# Antibody Fv design against Nosema bombycis vacuolar proton pump subunit F

An arginine stands near the end of a helix in subunit F of the Nosema bombycis vacuolar proton pump. That helix, which begins with a pair of aspartates, and a neighbouring strand and loops form the site for an antibody Fv. All structures and binding outcomes here come from computation, and none has been measured.

Target sequence, possibly a single domain: MPNKTQIGIIGDEDTLNGFMIAGIPHGPNLVQVSPSTHEDDLKTIFSTLVRMKGLSILLVSDFVSKKIKEEIEKHNSKELPFVFVIPSRNEGQKDEE

Starting Fv: VH: QVQLQESGPGLVAPSQSLSITCTVSGFSLTDYNVNWVRQPPGKGLEWLGMITDSGSTSYNSALKSRLSISKDNSKSQVFLKMNSLHTDDTARYYCARSEDAHFAYWGQGTTLTVSS VL: DIVLTQSPASLSASVGETVTITCRASGNINILLAWYQQKQGKSPQLLVYSATDLADGVPSRFSGSGSGTQYSLKINSLQPEDFGSYYCQHLINRIFTFGGGTKLEIK

Numbering is sequential along each chain. Antibody residues are marked VH or VL, and unmarked residues belong to the target.

At the start, VH Asp100 forms a salt bridge with Arg51 and a hydrogen bond to Ser47. VL Ile31 rests on Pro28, Val31 and Leu49, and VL Leu32 on Thr44, Ile45 and Thr48. VL Asn93 hydrogen-bonds to Asp41 through backbone, while VL Arg94 pairs with Asp40. Each mutant is made from, and compared with, the best design so far.

Mutant 1. VH D100N, in CDR-H3, ranks far worse. Aspartate engages both Ser47 and Arg51, whereas with asparagine the complex cannot be placed reliably. The two side chains are nearly the same size, so the likely cause is the loss of negative charge opposite Arg51. The starting design stays.

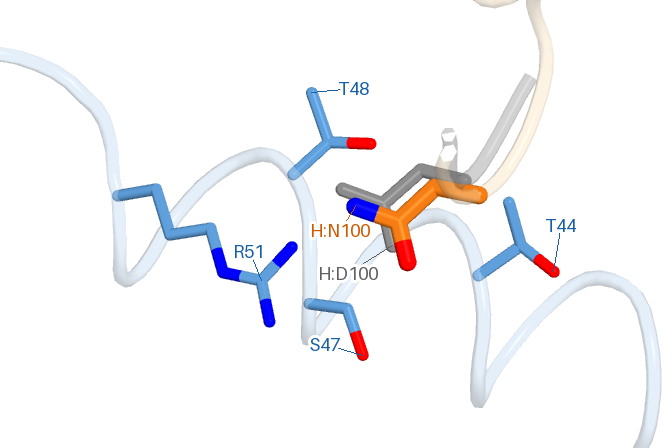
VH D100N beside target Ser47 and Arg51, with the old side chain gray, the new one orange and target residues blue. In every panel, a dashed line is a polar contact in that particular model; the text counts only contacts that most of the models share.

Mutant 2. VL I31K, in CDR-L1, is predicted to be strongly deleterious and is dropped. Isoleucine covers Pro28, Val31 and Leu49, but the lysine mutant has no dependable binding geometry. Burying a charge against these nonpolar side chains is probably too costly.

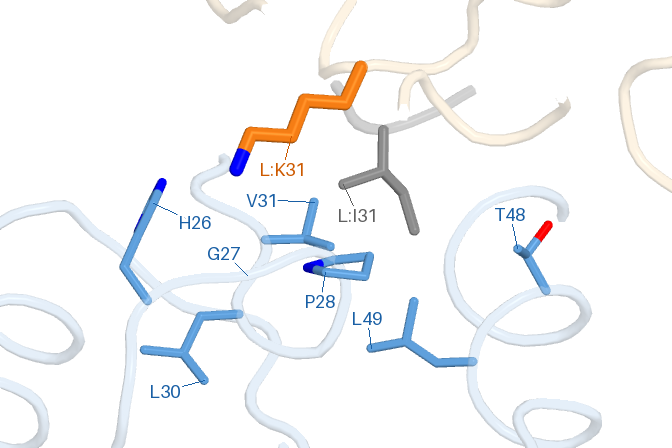
VL I31K near target Pro28, Val31 and Leu49.

Mutant 3. With VL L33F, also in CDR-L1, the modelled interaction gets much stronger. Neither side chain touches the target consistently. Instead, VL Ile31 gains Met52, and VL Arg94 gains contact with His38 and a backbone hydrogen bond to Asp41. The larger ring may act indirectly, by adjusting how the loops sit. This becomes the best design so far.

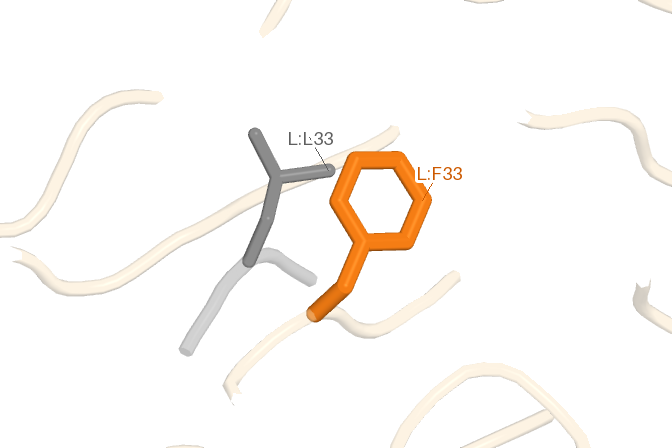
VL L33F, with no target residue close enough to be drawn.

Mutant 4. VH D100W with VL I92N and R94N, both in CDR-L3, underperforms badly in silico and is discarded. No credible complex emerges. The mutations remove the salt bridge to Arg51 and the arginine lying against His38 and Asp40, while VL Ile92 only grazes Asp41. Losing charged partners at both ends of the helix is a plausible cause, though the effects cannot be separated.

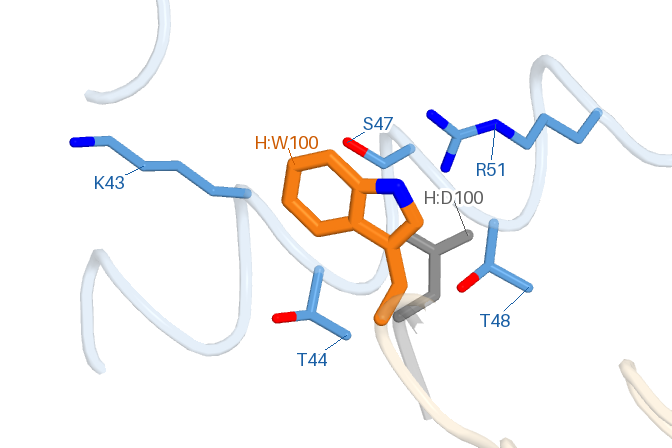
VH D100W beside target Thr44, Ser47, Thr48 and Arg51.

Mutant 5. Combining VL I31W, D53G in CDR-L2, and N93E gives a far worse ranking, so none is kept. The binding mode becomes uncertain. Tryptophan may crowd the patch from Pro28 to Met52 that isoleucine fills, glycine gives up a hydrogen bond to the Lys53 backbone, and glutamate brings negative charge toward Asp41. Any of these could contribute.

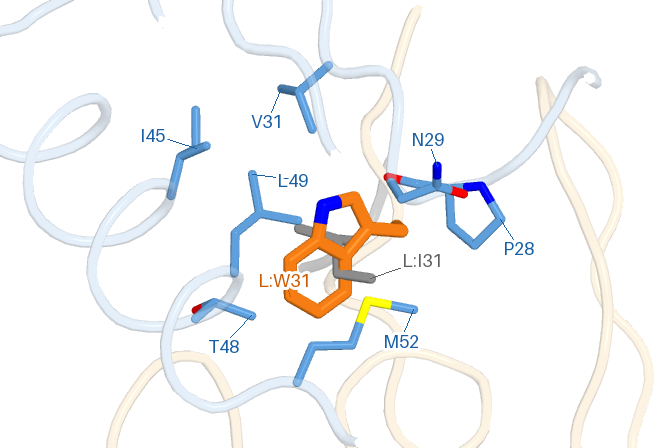
VL I31W laid onto the earlier design's pose, among target Pro28, Val31, Thr48, Leu49 and Met52.

Mutant 6. VL I31L with N93R ranks worse and is not retained. Leucine keeps Pro28, Thr48 and Leu49 but loses Val31, Met52 and isoleucine's backbone hydrogen bond with Pro28. VL Arg93 preserves the backbone bond to Asp41. Elsewhere, VL Ala51 leaves Pro28 and VL Arg94 leaves His38. Thinner packing may explain the decline, but neither mutation is tested alone.

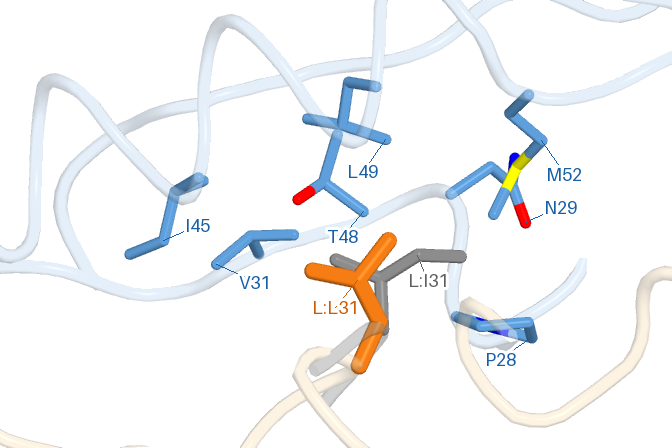
VL I31L among target Pro28, Val31, Thr48, Leu49 and Met52.

Mutant 7. When VL I31L is paired with R94K, the modelled interaction gets much weaker. Leucine again misses Val31 and the backbone bond with Pro28, although it reaches Met52. Lysine forms a salt bridge with Asp40 but lacks arginine's packing on His38 and Asp40 and its backbone bond to Asp41. A positive charge alone may therefore not replace arginine's broad guanidinium group. Mutant 3 remains the best design so far.

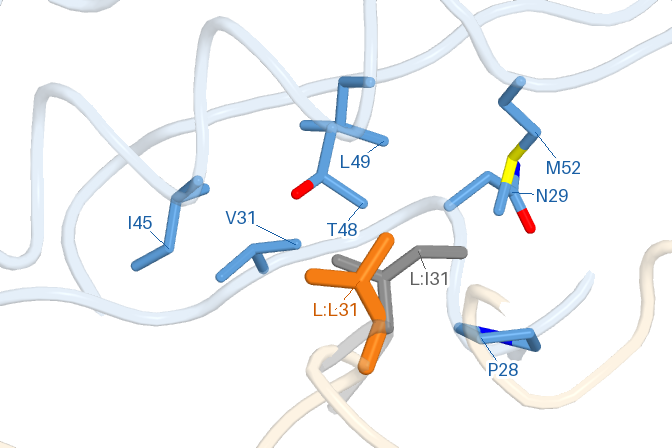
VL I31L facing target Pro28, Thr48, Leu49 and Met52.

Mutant 8. VH S54D in CDR-H2, VH D100L and VL L91N in CDR-L3 are together predicted to be highly deleterious, and are set aside. The Fv finds no convincing position on the target. VH Ser54 has no regular contact to lose and VL Leu91 only brushes Thr44, so suspicion falls on VH Leu100, which can neither pair with Arg51 nor offer Ser47 a polar side chain.

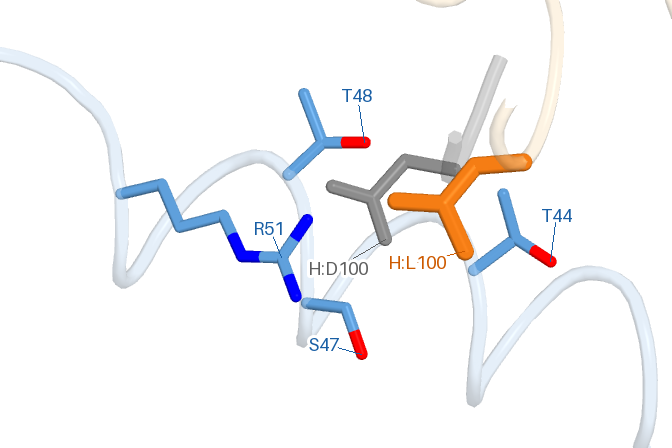
VH D100L near target Ser47, Thr48 and Arg51.

Mutant 9. VL A51V in CDR-L2, together with VL I92R and N93R, outperforms the best design so far in silico. Contacts at these positions change little: VL Val51 still rests on Pro28, VL Arg92 skims Asp41, and VL Arg93 keeps the backbone bond to Asp41. Elsewhere, VL Asn30 loses Val31, VL Ser67 loses Gly27 and VL Arg94 loses His38. The contacts do not explain the gain, though added positive charge near Asp40 and Asp41 may help. All three mutations carry forward.

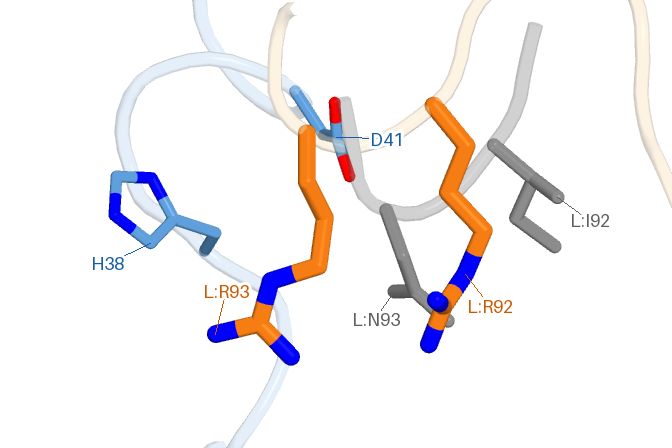
VL N93R and I92R near target His38 and Asp41.

Mutant 10. VL L91I is predicted to be neutral. Both isomers make only marginal contact with Thr44, which may be why the change of branching matters little. VH Asp100 adds packing on Thr48 and Arg51 without improving the ranking, and the leucine stays.

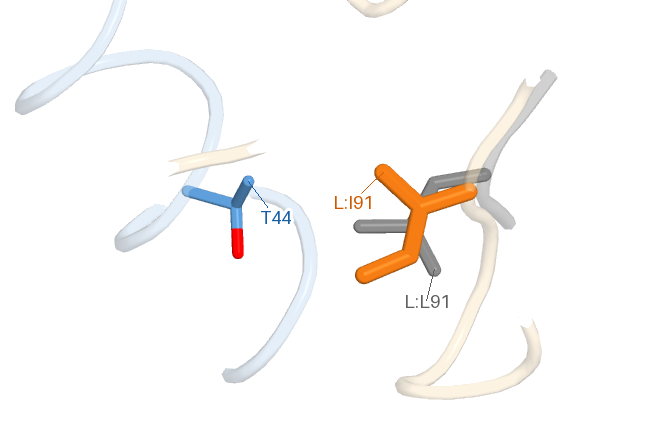
VL L91I beside target Thr44.

Mutant 11. VL L32H in CDR-L1, plus the framework mutation VL Y49T, ranks far worse and is rejected. Histidine holds Thr44 and Ile45 but loses Thr48, threonine gives up tyrosine's faint contact with Lys53, and VL Val51 leaves Pro28. A polar ring may fit this helix face less well than leucine, although the smaller framework residue could also unsettle the loops.

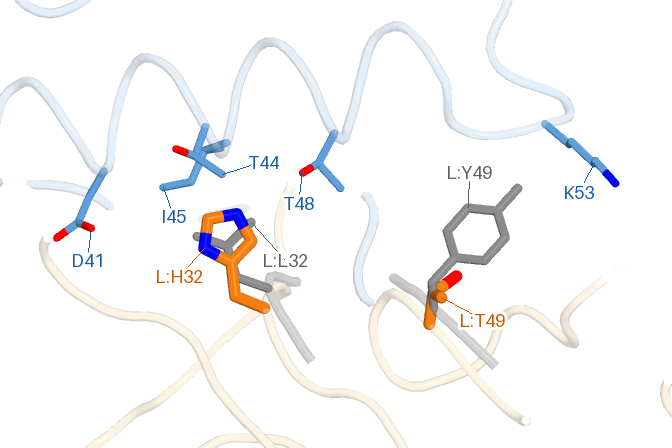
VL L32H and Y49T with target Thr44, Ile45, Thr48 and Lys53.

Mutant 12. VL R92H leaves the ranking essentially unchanged. Arginine's slight contact with Asp41 disappears, while VH Asp100 packs against Arg51 and VL Asn30 regains Val31. A full positive charge thus seems dispensable at this peripheral position. Mutant 9 is still the best design so far.

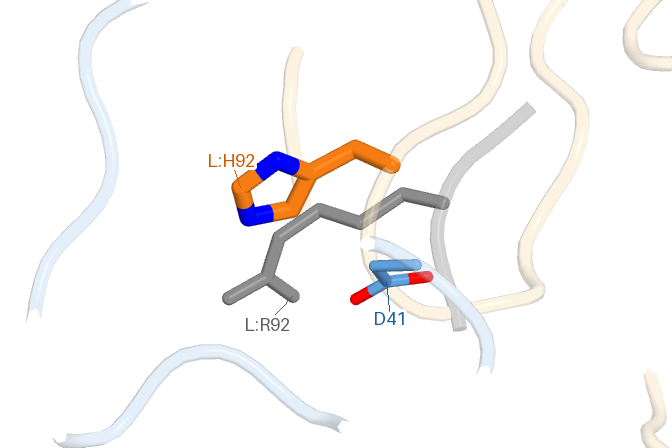
VL R92H near target Asp41.

Mutant 13. VL I31F with R92K underperforms by a wide margin in silico, and neither is adopted. Phenylalanine touches everything isoleucine does and adds Ile45, but VL Val51 loses Pro28. VL Lys92 skims Asp41 just as arginine does. Since that position tolerates histidine, the aromatic ring at VL 31 is the likelier problem, perhaps because it displaces neighbouring packing.

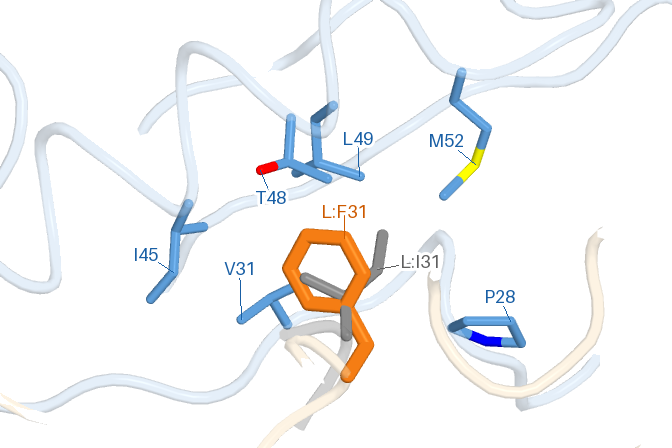
VL I31F among target Pro28, Val31, Ile45, Thr48, Leu49 and Met52.

Mutant 14. With VH D100L, VL V51N and VL R94N, the modelled interaction gets weaker. VH Leu100 lies against Ser47 and Arg51 without the hydrogen bond or salt bridge. VL Asn51 loses Pro28, and VL Asn94 offers Asp40 a hydrogen bond in place of a salt bridge. VL Ile31 also loses Met52, and VL Leu32 loses Thr48. The complex can evidently be modelled without either charge pair, but at an apparent cost, and the set is dropped.

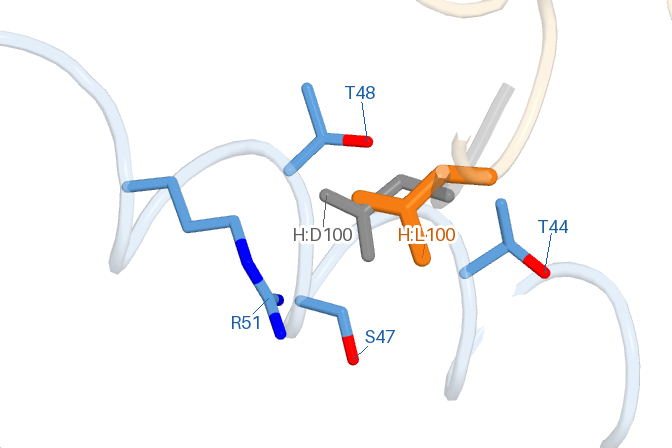
VH D100L against target Ser47 and Arg51.

Mutant 15. VL S50R in CDR-L2, with VL D53N and L91F, is predicted to be deleterious. VL Arg50 replaces serine's glancing contacts with hydrogen bonds to Thr48 and packing on Met52, and VL Phe91 settles on Thr44. However, VL Asn53 loses Lys53, and VL Ile31, Leu32 and Val51 lose Met52, Thr48 and Pro28, respectively. The larger side chains may gain their contacts at the expense of existing ones. Mutant 9 stays.

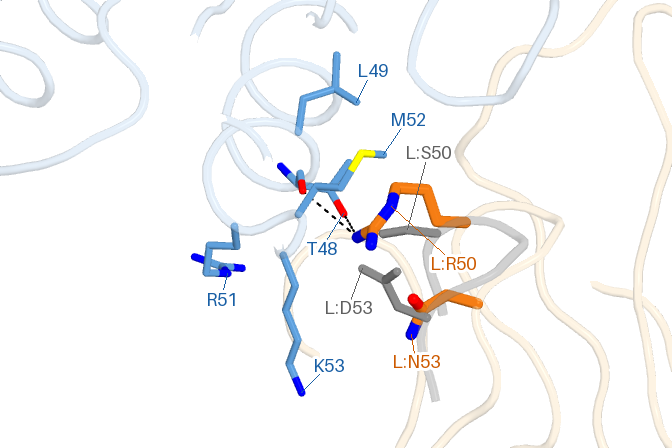
VL S50R and D53N near target Thr48, Met52 and Lys53.

Mutant 16. VL I31L with D53E ranks better and is kept. This time leucine retains Val31 along with Pro28, Thr48 and Leu49, and trades Met52 for Ile45. Glutamate loses aspartate's contacts with Lys53, while VL Asn30 gains Ile45 and VH Asp100 packs on Arg51. The same leucine appears in mutants 6 and 7, so its fit probably depends on the surrounding residues, and neither mutation can take sole credit.

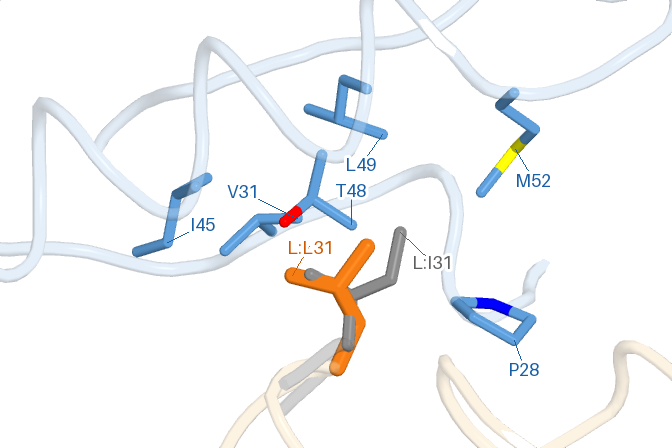
VL I31L among target Pro28, Val31, Ile45, Thr48 and Leu49.

Mutant 16 is the best design overall. It carries VL I31L, L33F, A51V, D53E, I92R and N93R, ranks far better than the start, and has a confidently predicted interface.

Final Fv: VH: QVQLQESGPGLVAPSQSLSITCTVSGFSLTDYNVNWVRQPPGKGLEWLGMITDSGSTSYNSALKSRLSISKDNSKSQVFLKMNSLHTDDTARYYCARSEDAHFAYWGQGTTLTVSS VL: DIVLTQSPASLSASVGETVTITCRASGNINLLFAWYQQKQGKSPQLLVYSVTELADGVPSRFSGSGSGTQYSLKINSLQPEDFGSYYCQHLRRRIFTFGGGTKLEIK

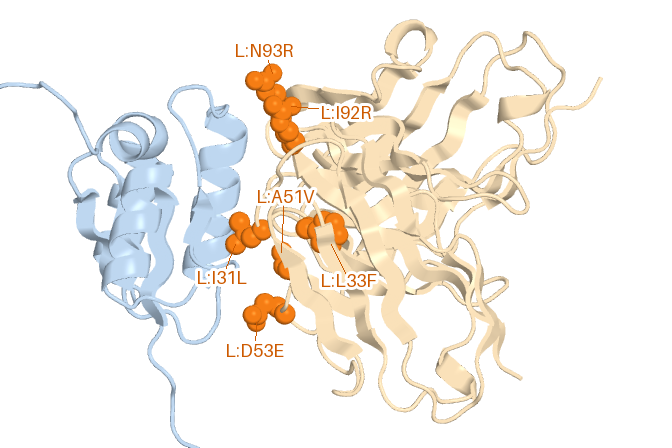
The final complex, with the target pale blue, the Fv pale orange and side chains that differ from the start as orange spheres.

Against this target, the predictions favor a nonpolar centre flanked by complementary charges. At one end of the helix, they favor aspartate at VH 100 for Arg51 and Ser47. At the other, they favor arginine at VL 94 against Asp40, and the best design adds VL Arg93, which packs on His38 and keeps the backbone bond to Asp41.

In the centre, they favor a medium aliphatic side chain at VL 31, isoleucine or leucine depending on context, over Pro28, Val31 and Leu49. VL Leu32 covers Thr44, Ile45 and Thr48, and a small nonpolar residue at VL 51 meets Pro28. Phenylalanine at VL 33 gives the clearest single predicted gain without steady target contact, while VL 91 and 92 allow some variation.

The predictions argue against neutralizing VH Asp100 or placing lysine at VL 31. With less certainty, because the mutations come in combination, they also disfavor aromatics at VL 31, histidine at VL 32, replacing VL Arg94, and bulky additions that disturb the central packing.